Redesigning an antibody against an Rrf2 family regulator

A tyrosine on a helix rich in glutamate and arginine marked this site on the target, an Rrf2 family transcriptional regulator from Spirochaetales. The starting antibody Fv gathered its heavy chain (HC) loops around that ring, while the light chain (LC) covered the adjoining surface. All structures were modelled, and all binding outcomes were predicted from them rather than measured.

Target sequence: MFTVTAKGIYGLSAMVELARYYDQGSRQIKDIAEAHSIPQHYLEQILVALKKAGLVESFRGAQGGYALAKKPSQIMLIDILTQLEGKLEVIPEQRKGNELSFFWEELEYEIRRYLNRSLEDLLMAHEESKNQVFYSI

Starting antibody: VH: EVQLVESGGGLVQPGGSLRLSCAASGFTSDYQEMHWVRQAPGKGLEWVASIVMKFSKTYYADSVKGRFTISADTSKNTAYLQMNSLRAEDTAVYYCARNDYTYDTWIFGFQYWGQGTLVTVSS VL: DIQMTQSPSSLSASVGDRVTITCRASQSILSTVAWYQQKPGKAPKLLIYSADNLFSGVPSRFSGSRSGTDFTLTISSLQPEDFATYYCQQHYLYTFTFGQGTKVEIK

Co-folded model of the target and the binder:
Amino acid sequence: MFTVTAKGIYGLSAMVELARYYDQGSRQIKDIAEAHSIPQHYLEQILVALKKAGLVESFRGAQGGYALAKKPSQIMLIDILTQLEGKLEVIPEQRKGNELSFFWEELEYEIRRYLNRSLEDLLMAHEESKNQVFYSI
Amino acid sequence: EVQLVESGGGLVQPGGSLRLSCAASGFTSDYQEMHWVRQAPGKGLEWVASIVMKFSKTYYADSVKGRFTISADTSKNTAYLQMNSLRAEDTAVYYCARNDYTYDTWIFGFQYWGQGTLVTVSS
Amino acid sequence: DIQMTQSPSSLSASVGDRVTITCRASQSILSTVAWYQQKPGKAPKLLIYSADNLFSGVPSRFSGSRSGTDFTLTISSLQPEDFATYYCQQHYLYTFTFGQGTKVEIK
Repeated sequence: MFTVTAKGIYGLSAMVELARYYDQGSRQIKDIAEAHSIPQHYLEQILVALKKAGLVESFRGAQGGYALAKKPSQIMLIDILTQLEGKLEVIPEQRKGNELSFFWEELEYEIRRYLNRSLEDLLMAHEESKNQVFYSI
Repeated sequence: EVQLVESGGGLVQPGGSLRLSCAASGFTSDYQEMHWVRQAPGKGLEWVASIVMKFSKTYYADSVKGRFTISADTSKNTAYLQMNSLRAEDTAVYYCARNDYTYDTWIFGFQYWGQGTLVTVSS
Repeated sequence: DIQMTQSPSSLSASVGDRVTITCRASQSILSTVAWYQQKPGKAPKLLIYSADNLFSGVPSRFSGSRSGTDFTLTISSLQPEDFATYYCQQHYLYTFTFGQGTKVEIK
């Protein structure tokens, strides 16, 4: 079932923070938590999951913290969310094949296609939104 | 082995019609996007039309809207380009191209290309 | 449609040279740029997707980069087989505009 929980939301925010400081050394967990108002104990669990997935690396000592394991341009949003939330399905497999399955499958396709954007793209869009007046559609 | 084979090119008069086909084989993807890209003699590449085959979602370049229709037969893994009201500037080699996605892998660049089929529009 | 302005239109270089080709988008398109190589009489081949991701099987001498709406394809050490025309393409949403191409000639 496709659901973005607090784990996915906080995990993506943490990844954006790490992307902002890519090539500037590691970020301490307290600084990441403070920057995005994430409960620190929950962020610790999330960072462990991201490290197991090979998306971040951890460092020990006085300069300890976390950093991205890859360039932000090489990390796709769908990869982050899949690692944190599991398989991104809009409807359960057991309910596929009903008369409106084509509608739900198309929505799933569009969501997955949208999420195949890089972490760098998200960071740049976030930076752009801070510096710009709202656009009319 | 993945293959795309275009057919249906030829000589046609201005105002005429022509239908191109692109037959695909060797694909095992969950989702498929098919594209038509043309190249006039000595010129660059120009995107023409696209279809998301599973959902029959279609998209067109402004230069061909209202004249060209892309369609697909998913049971035959084949896409079509119906070209109506042809003009001299439509003269080109027409390529079909695909990007395929697996459940876990999405690459938006056109990964597969056919050999092209020539369309000549002249009196 | 989004315009992709590619430069130069042609260049000549020697084997071993570093070659740089640029493409500018007419609006923000994030990193949604692909690069293709086309040899005479052949269909294009995908080199780079999403601005700087090397497609499987493409030699590592090819690389891509982005600065704002400017995109660059670099060949770090030109080889004889790299004689071709190169195209950028935006794939922002469901439009797929190409640049006009850059012909690379080897001296």

Numbering is sequential along each chain, and residues without an HC or LC label belong to the target.

The first design made LC N53H in CDR-L2, where the asparagine only grazed Ser73 and Gln74. It came out ahead of the start in the prediction, and the change was kept. Histidine rested against Gln74, its ring probably offering more surface while still suiting polar neighbours.

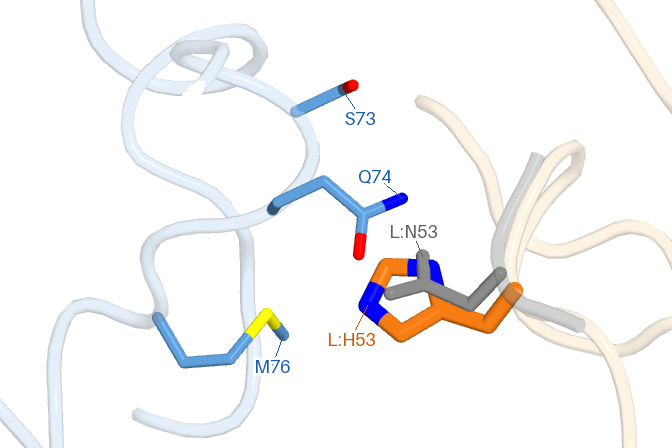
LC N53H beside Ser73, Gln74 and Met76, with the old side chain gray, the new one orange and target residues blue. These views use one predicted model apiece and draw its polar contacts as dashes; the text follows the consensus of the predictions, so the two can differ.

HC W106Q + LC Y94N replaced a tryptophan lying against Tyr109, Arg112, Arg113 and Asn116, and a tyrosine contacting Glu110 and Arg113. The pair underperformed the best design so far in silico. Glutamine kept only a backbone hydrogen bond with Asn116, and asparagine bonded to Arg113. The amides apparently could not replace the aromatic packing.

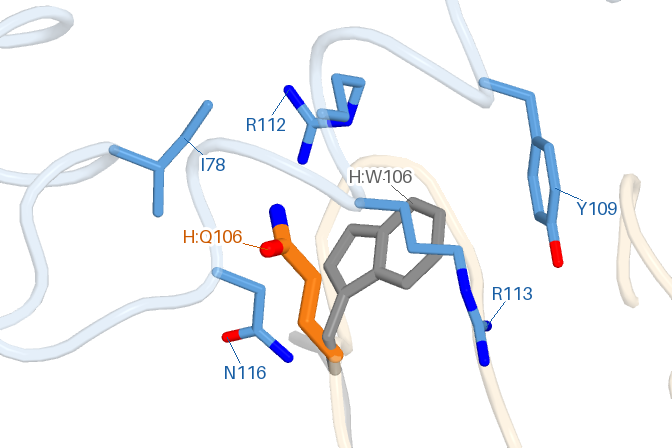
HC W106Q with Tyr109, Arg112, Arg113 and Asn116.

LC L30D + LC H53N charged a position touching Arg117 and Asp121 and removed the histidine at Gln74. This came out behind in the prediction. The new aspartate paired with Arg117 but sat near the like charge of Asp121. Repulsion may have contributed, although undoing the histidine could itself explain the loss.

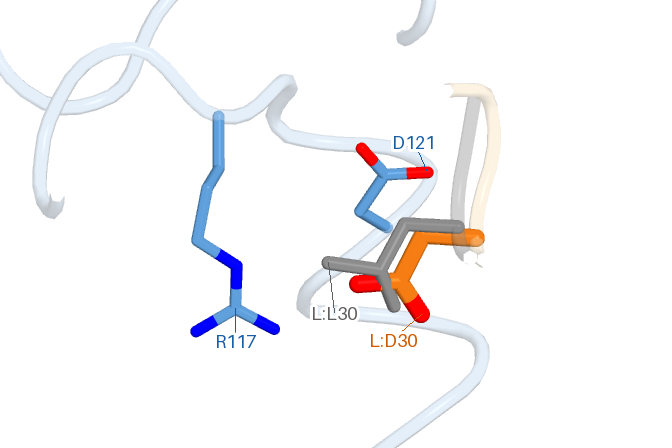
LC L30D with Arg117 and Asp121.

In HC Y31W + HC Y103K + LC T32W, the first tyrosine had touched Tyr109, the second Lys87, Leu88 and Arg112, and the threonine nothing consistently. The design outperformed the best so far in silico, and all three changes were carried forward. HC Trp31 spanned Tyr109 and Arg112, HC Lys103 paired with Glu108 despite nearby Lys96, and LC Trp32 lay against Arg117. Broad indole rings suit flat arginine groups, a plausible but unisolated source of the gain.

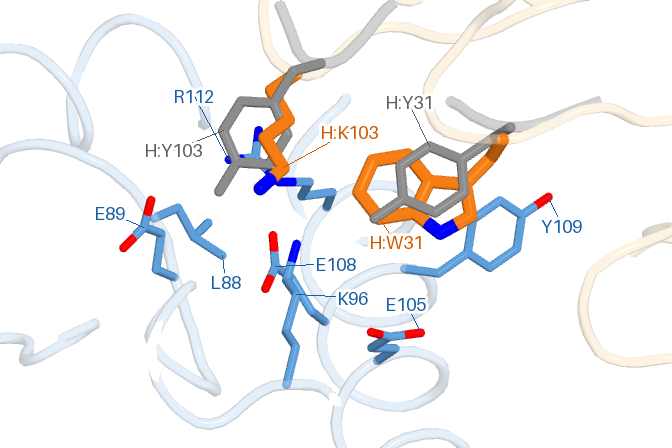
HC Y31W + HC Y103K with Lys96, Glu108, Tyr109 and Arg112.

HC K103G then removed the lysine contacting Glu108 and Arg112. The prediction came out about level, so lysine stayed. Glycine scarcely reached Arg112, but HC Asp104 formed a salt bridge there. That, and relief from Lys96 repulsion, may have offset the lost contacts.

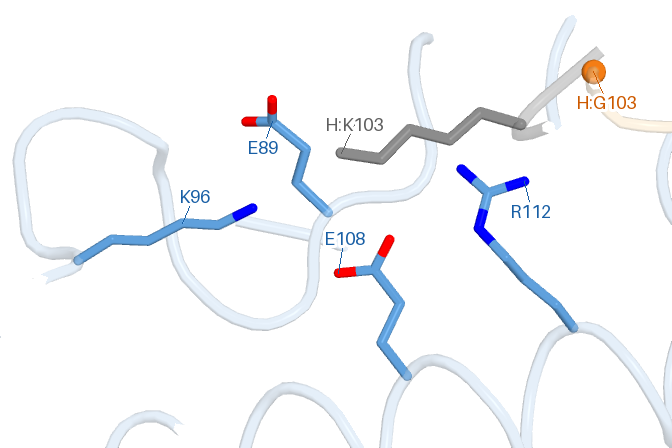
HC K103G with Lys96, Glu108 and Arg112.

HC Y101G + LC W32Y + LC Y94W altered rings resting on Tyr109, Arg117 and Arg113, respectively. In silico, it underperformed by a wide margin. Glycine made no lasting contact, the new tyrosine merely brushed Arg117, and LC Trp94 touched Arg113 without the former hydrogen bonds to Tyr109, Glu110 and Arg113. Any of these losses could have mattered.

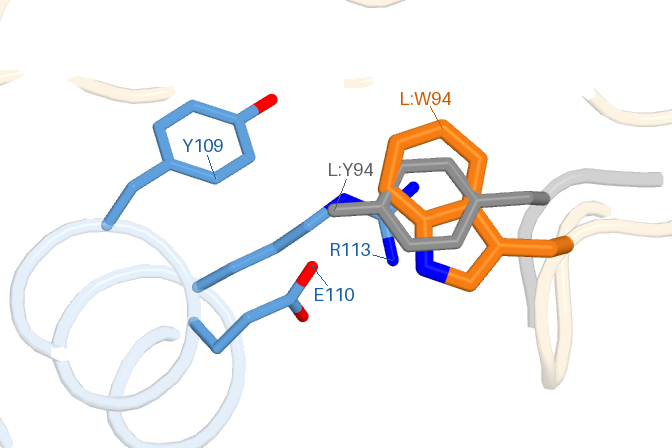
LC Y94W with Tyr109, Glu110 and Arg113.

HC W106E + LC L30N exchanged the tryptophan spanning Tyr109 to Asn116 and the leucine on Arg117 and Asp121. The prediction put it far behind. Glutamate only skimmed Arg112 and Asn116, and asparagine retained just Asp121. A complementary charge seemed a poor substitute for nonpolar bulk here.

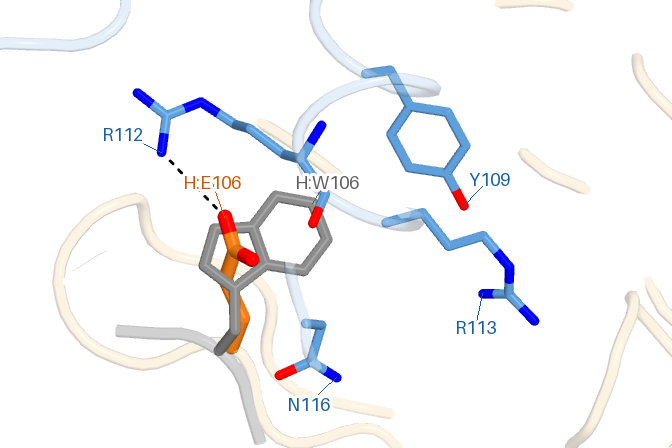
HC W106E with Tyr109, Arg112, Arg113 and Asn116.

LC L30K + LC Y94F replaced that same leucine and removed the hydroxyl from the tyrosine bonded to Tyr109, Glu110 and Arg113. It underperformed heavily in silico. Lysine reached Glu128 but left Arg117, while phenylalanine touched Arg113 without hydrogen bonding. The new salt bridge apparently could not cover these losses.

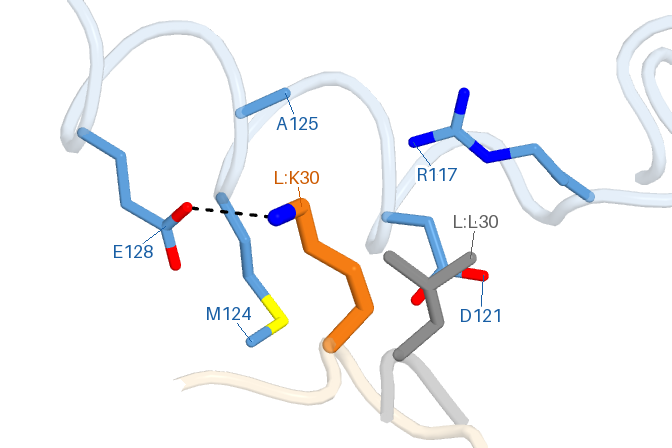
LC L30K with Arg117, Asp121, Ala125 and Glu128.

LC L30I + LC H91N changed the leucine on Arg117 and Asp121 and a histidine sharing a backbone hydrogen bond with Arg113. This design came out ahead in the prediction and became the best so far. Both replacements preserved those contacts, LC Trp32 gained Arg113, and HC Lys103 lost its Glu108 bridge. A subtly better loop fit was possible, but the contacts offered no clear explanation.

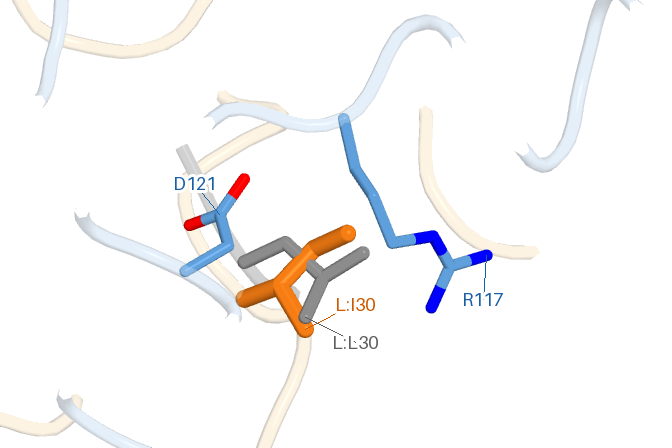
LC L30I with Arg117 and Asp121.

LC I30F + LC H53L enlarged the residue on Arg117 and Asp121 and replaced a histidine that touched Gln74 and bonded to the Ser73 backbone. It fell far behind in the prediction. Phenylalanine shifted from Arg117 toward Met124 and Ala125, leucine made only glancing contact, and LC Arg66 traded Asp121 for Glu120. Extra bulk and lost polarity may have unseated the light chain.

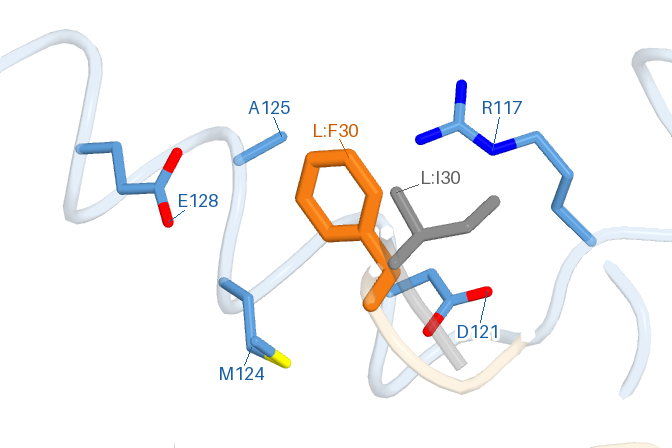
LC I30F with Arg117, Asp121, Met124 and Ala125.

HC Y101R + LC S31K put positive charges in place of a tyrosine on Tyr109 and a serine hydrogen-bonded to Asp121. The result greatly underperformed in silico. The modelled complex was too uncertain to assign new contacts, leaving the cause unresolved.

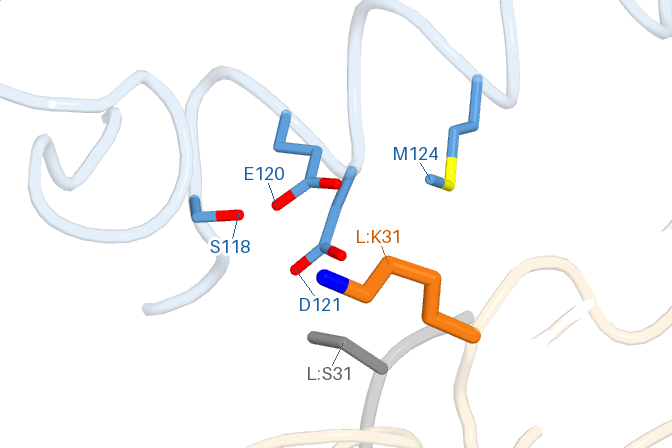
LC S31K with Ser118, Glu120, Asp121 and Met124.

HC Y101F + LC W32Y trimmed the tyrosine on Tyr109 and the tryptophan on Arg113 and Arg117. It came out far behind in the prediction. Both new rings only grazed those partners, and LC Ile30 lost Arg117, suggesting that aromatic character alone was insufficient.

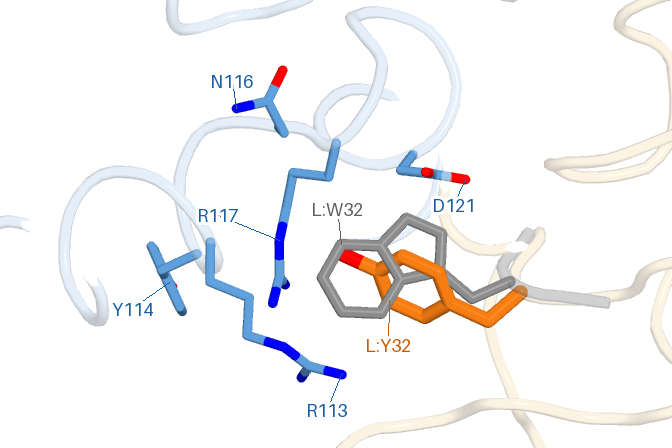
LC W32Y with Arg113, Tyr114, Asn116 and Arg117.

HC Y101M + LC I30R replaced that tyrosine again, along with the isoleucine on Arg117 and Asp121. This underperformed markedly in silico. Methionine still met Tyr109, but arginine turned to Met124, Ala125 and Glu128, and LC Arg66 lost its Asp121 bridge. Like lysine earlier, the long cation seemed drawn away from Arg117.

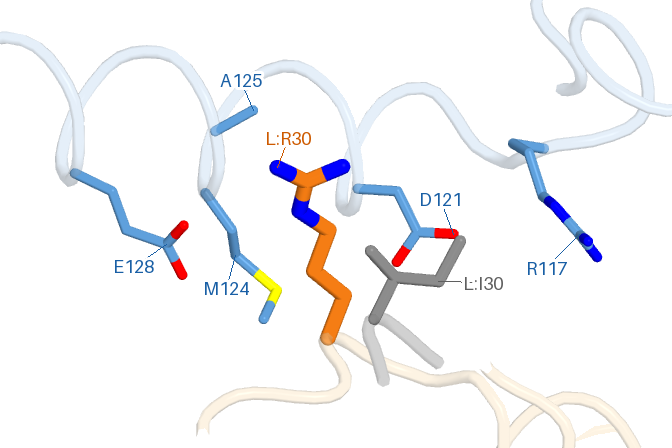
LC I30R with Arg117, Met124, Ala125 and Glu128.

HC V52P + LC I30L + LC Y94W changed a valine on Tyr109, the same isoleucine, and the tyrosine bonded to Arg113. The prediction placed it far behind. Proline kept Tyr109, leucine lay on Asp121, Met124 and Ala125, and tryptophan touched Arg113 without the hydrogen bond. Leucine had reached Arg117 in earlier designs, so its shift probably reflected the surrounding changes.

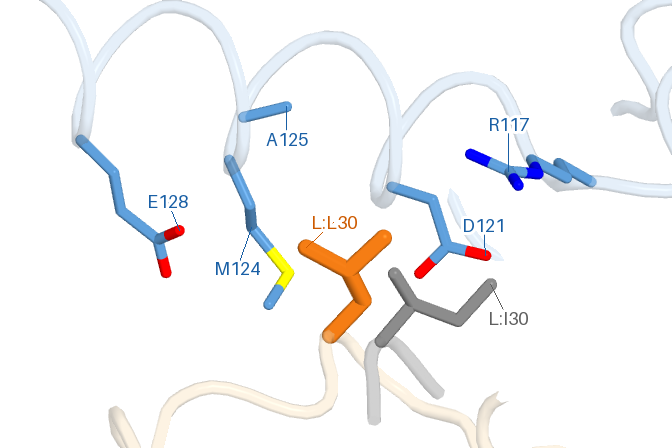
LC I30L with Arg117, Asp121, Met124 and Ala125.

HC E33I + HC W106M + HC F108E replaced a glutamate bonded to Tyr109, the tryptophan spanning Tyr109 to Asn116, and a phenylalanine on Arg113 and Asn116. It roughly matched the best design so far in silico and was not adopted. Isoleucine hardly met Tyr109, but methionine retained the tryptophan's partners and the new glutamate formed a salt bridge with Arg113, perhaps balancing the losses.

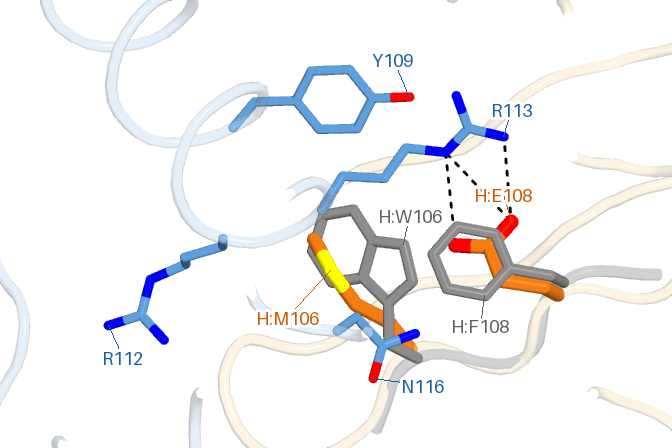
HC W106M + HC F108E with Tyr109, Arg112, Arg113 and Asn116.

HC F108D + LC D52N replaced that phenylalanine and neutralized an aspartate paired with Lys71 and bonded to Ser73 and Gln74. It came out far behind in the prediction. HC Asp108 bonded to Asn116, perhaps too short to bridge to Arg113 as glutamate had. LC Asn52 kept only Ser73, so either change could have been costly.

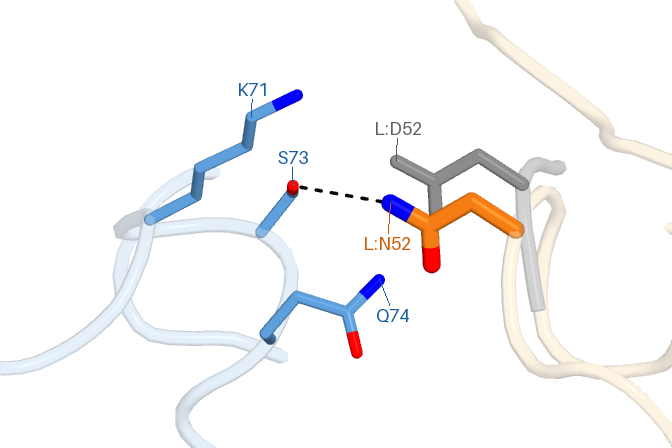
LC D52N with Lys71, Ser73 and Gln74.

The best design overall carried HC Y31W + HC Y103K + LC L30I + LC T32W + LC N53H + LC H91N. It far outperformed the start in silico, with a confidently modelled interface.

Final antibody: VH: EVQLVESGGGLVQPGGSLRLSCAASGFTSDWQEMHWVRQAPGKGLEWVASIVMKFSKTYYADSVKGRFTISADTSKNTAYLQMNSLRAEDTAVYYCARNDYTKDTWIFGFQYWGQGTLVTVSS VL: DIQMTQSPSSLSASVGDRVTITCRASQSIISWVAWYQQKPGKAPKLLIYSADHLFSGVPSRFSGSRSGTDFTLTISSLQPEDFATYYCQQNYLYTFTFGQGTKVEIK

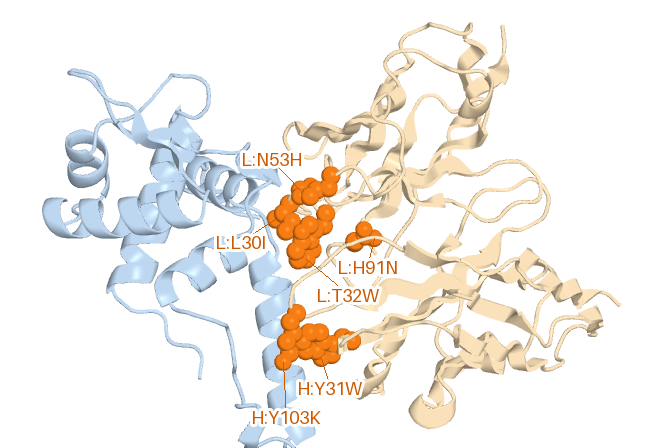
The final complex, with the target pale blue, the antibody pale orange and side chains differing from the start as orange spheres.

The predictions favored broad side chains over Tyr109 and its neighbouring arginines: HC Trp31, HC Tyr101, HC Trp106 and LC Trp32. They also favored compact, nonpolar LC Ile30 against Arg117 and Asp121, and hydrogen bonds from LC Tyr94 and LC Asn91 to Arg113. Polar partners held the edges, with HC Lys54 and HC Lys57 at Glu105 and Glu106, LC Ser31 and LC Arg66 at Asp121, and LC Asp52 and LC His53 around Lys71, Ser73 and Gln74. HC 103 tolerated glycine, and HC Met106 with HC Glu108 was tolerated in one combination.

The predictions disfavored designs with polar residues at HC 106, polar, charged or aromatic residues at LC 30, a smaller ring at LC 32, or replacements for HC Tyr101 or LC Tyr94. These cautions came from combined changes, and only the benefit of LC His53 was shown in isolation.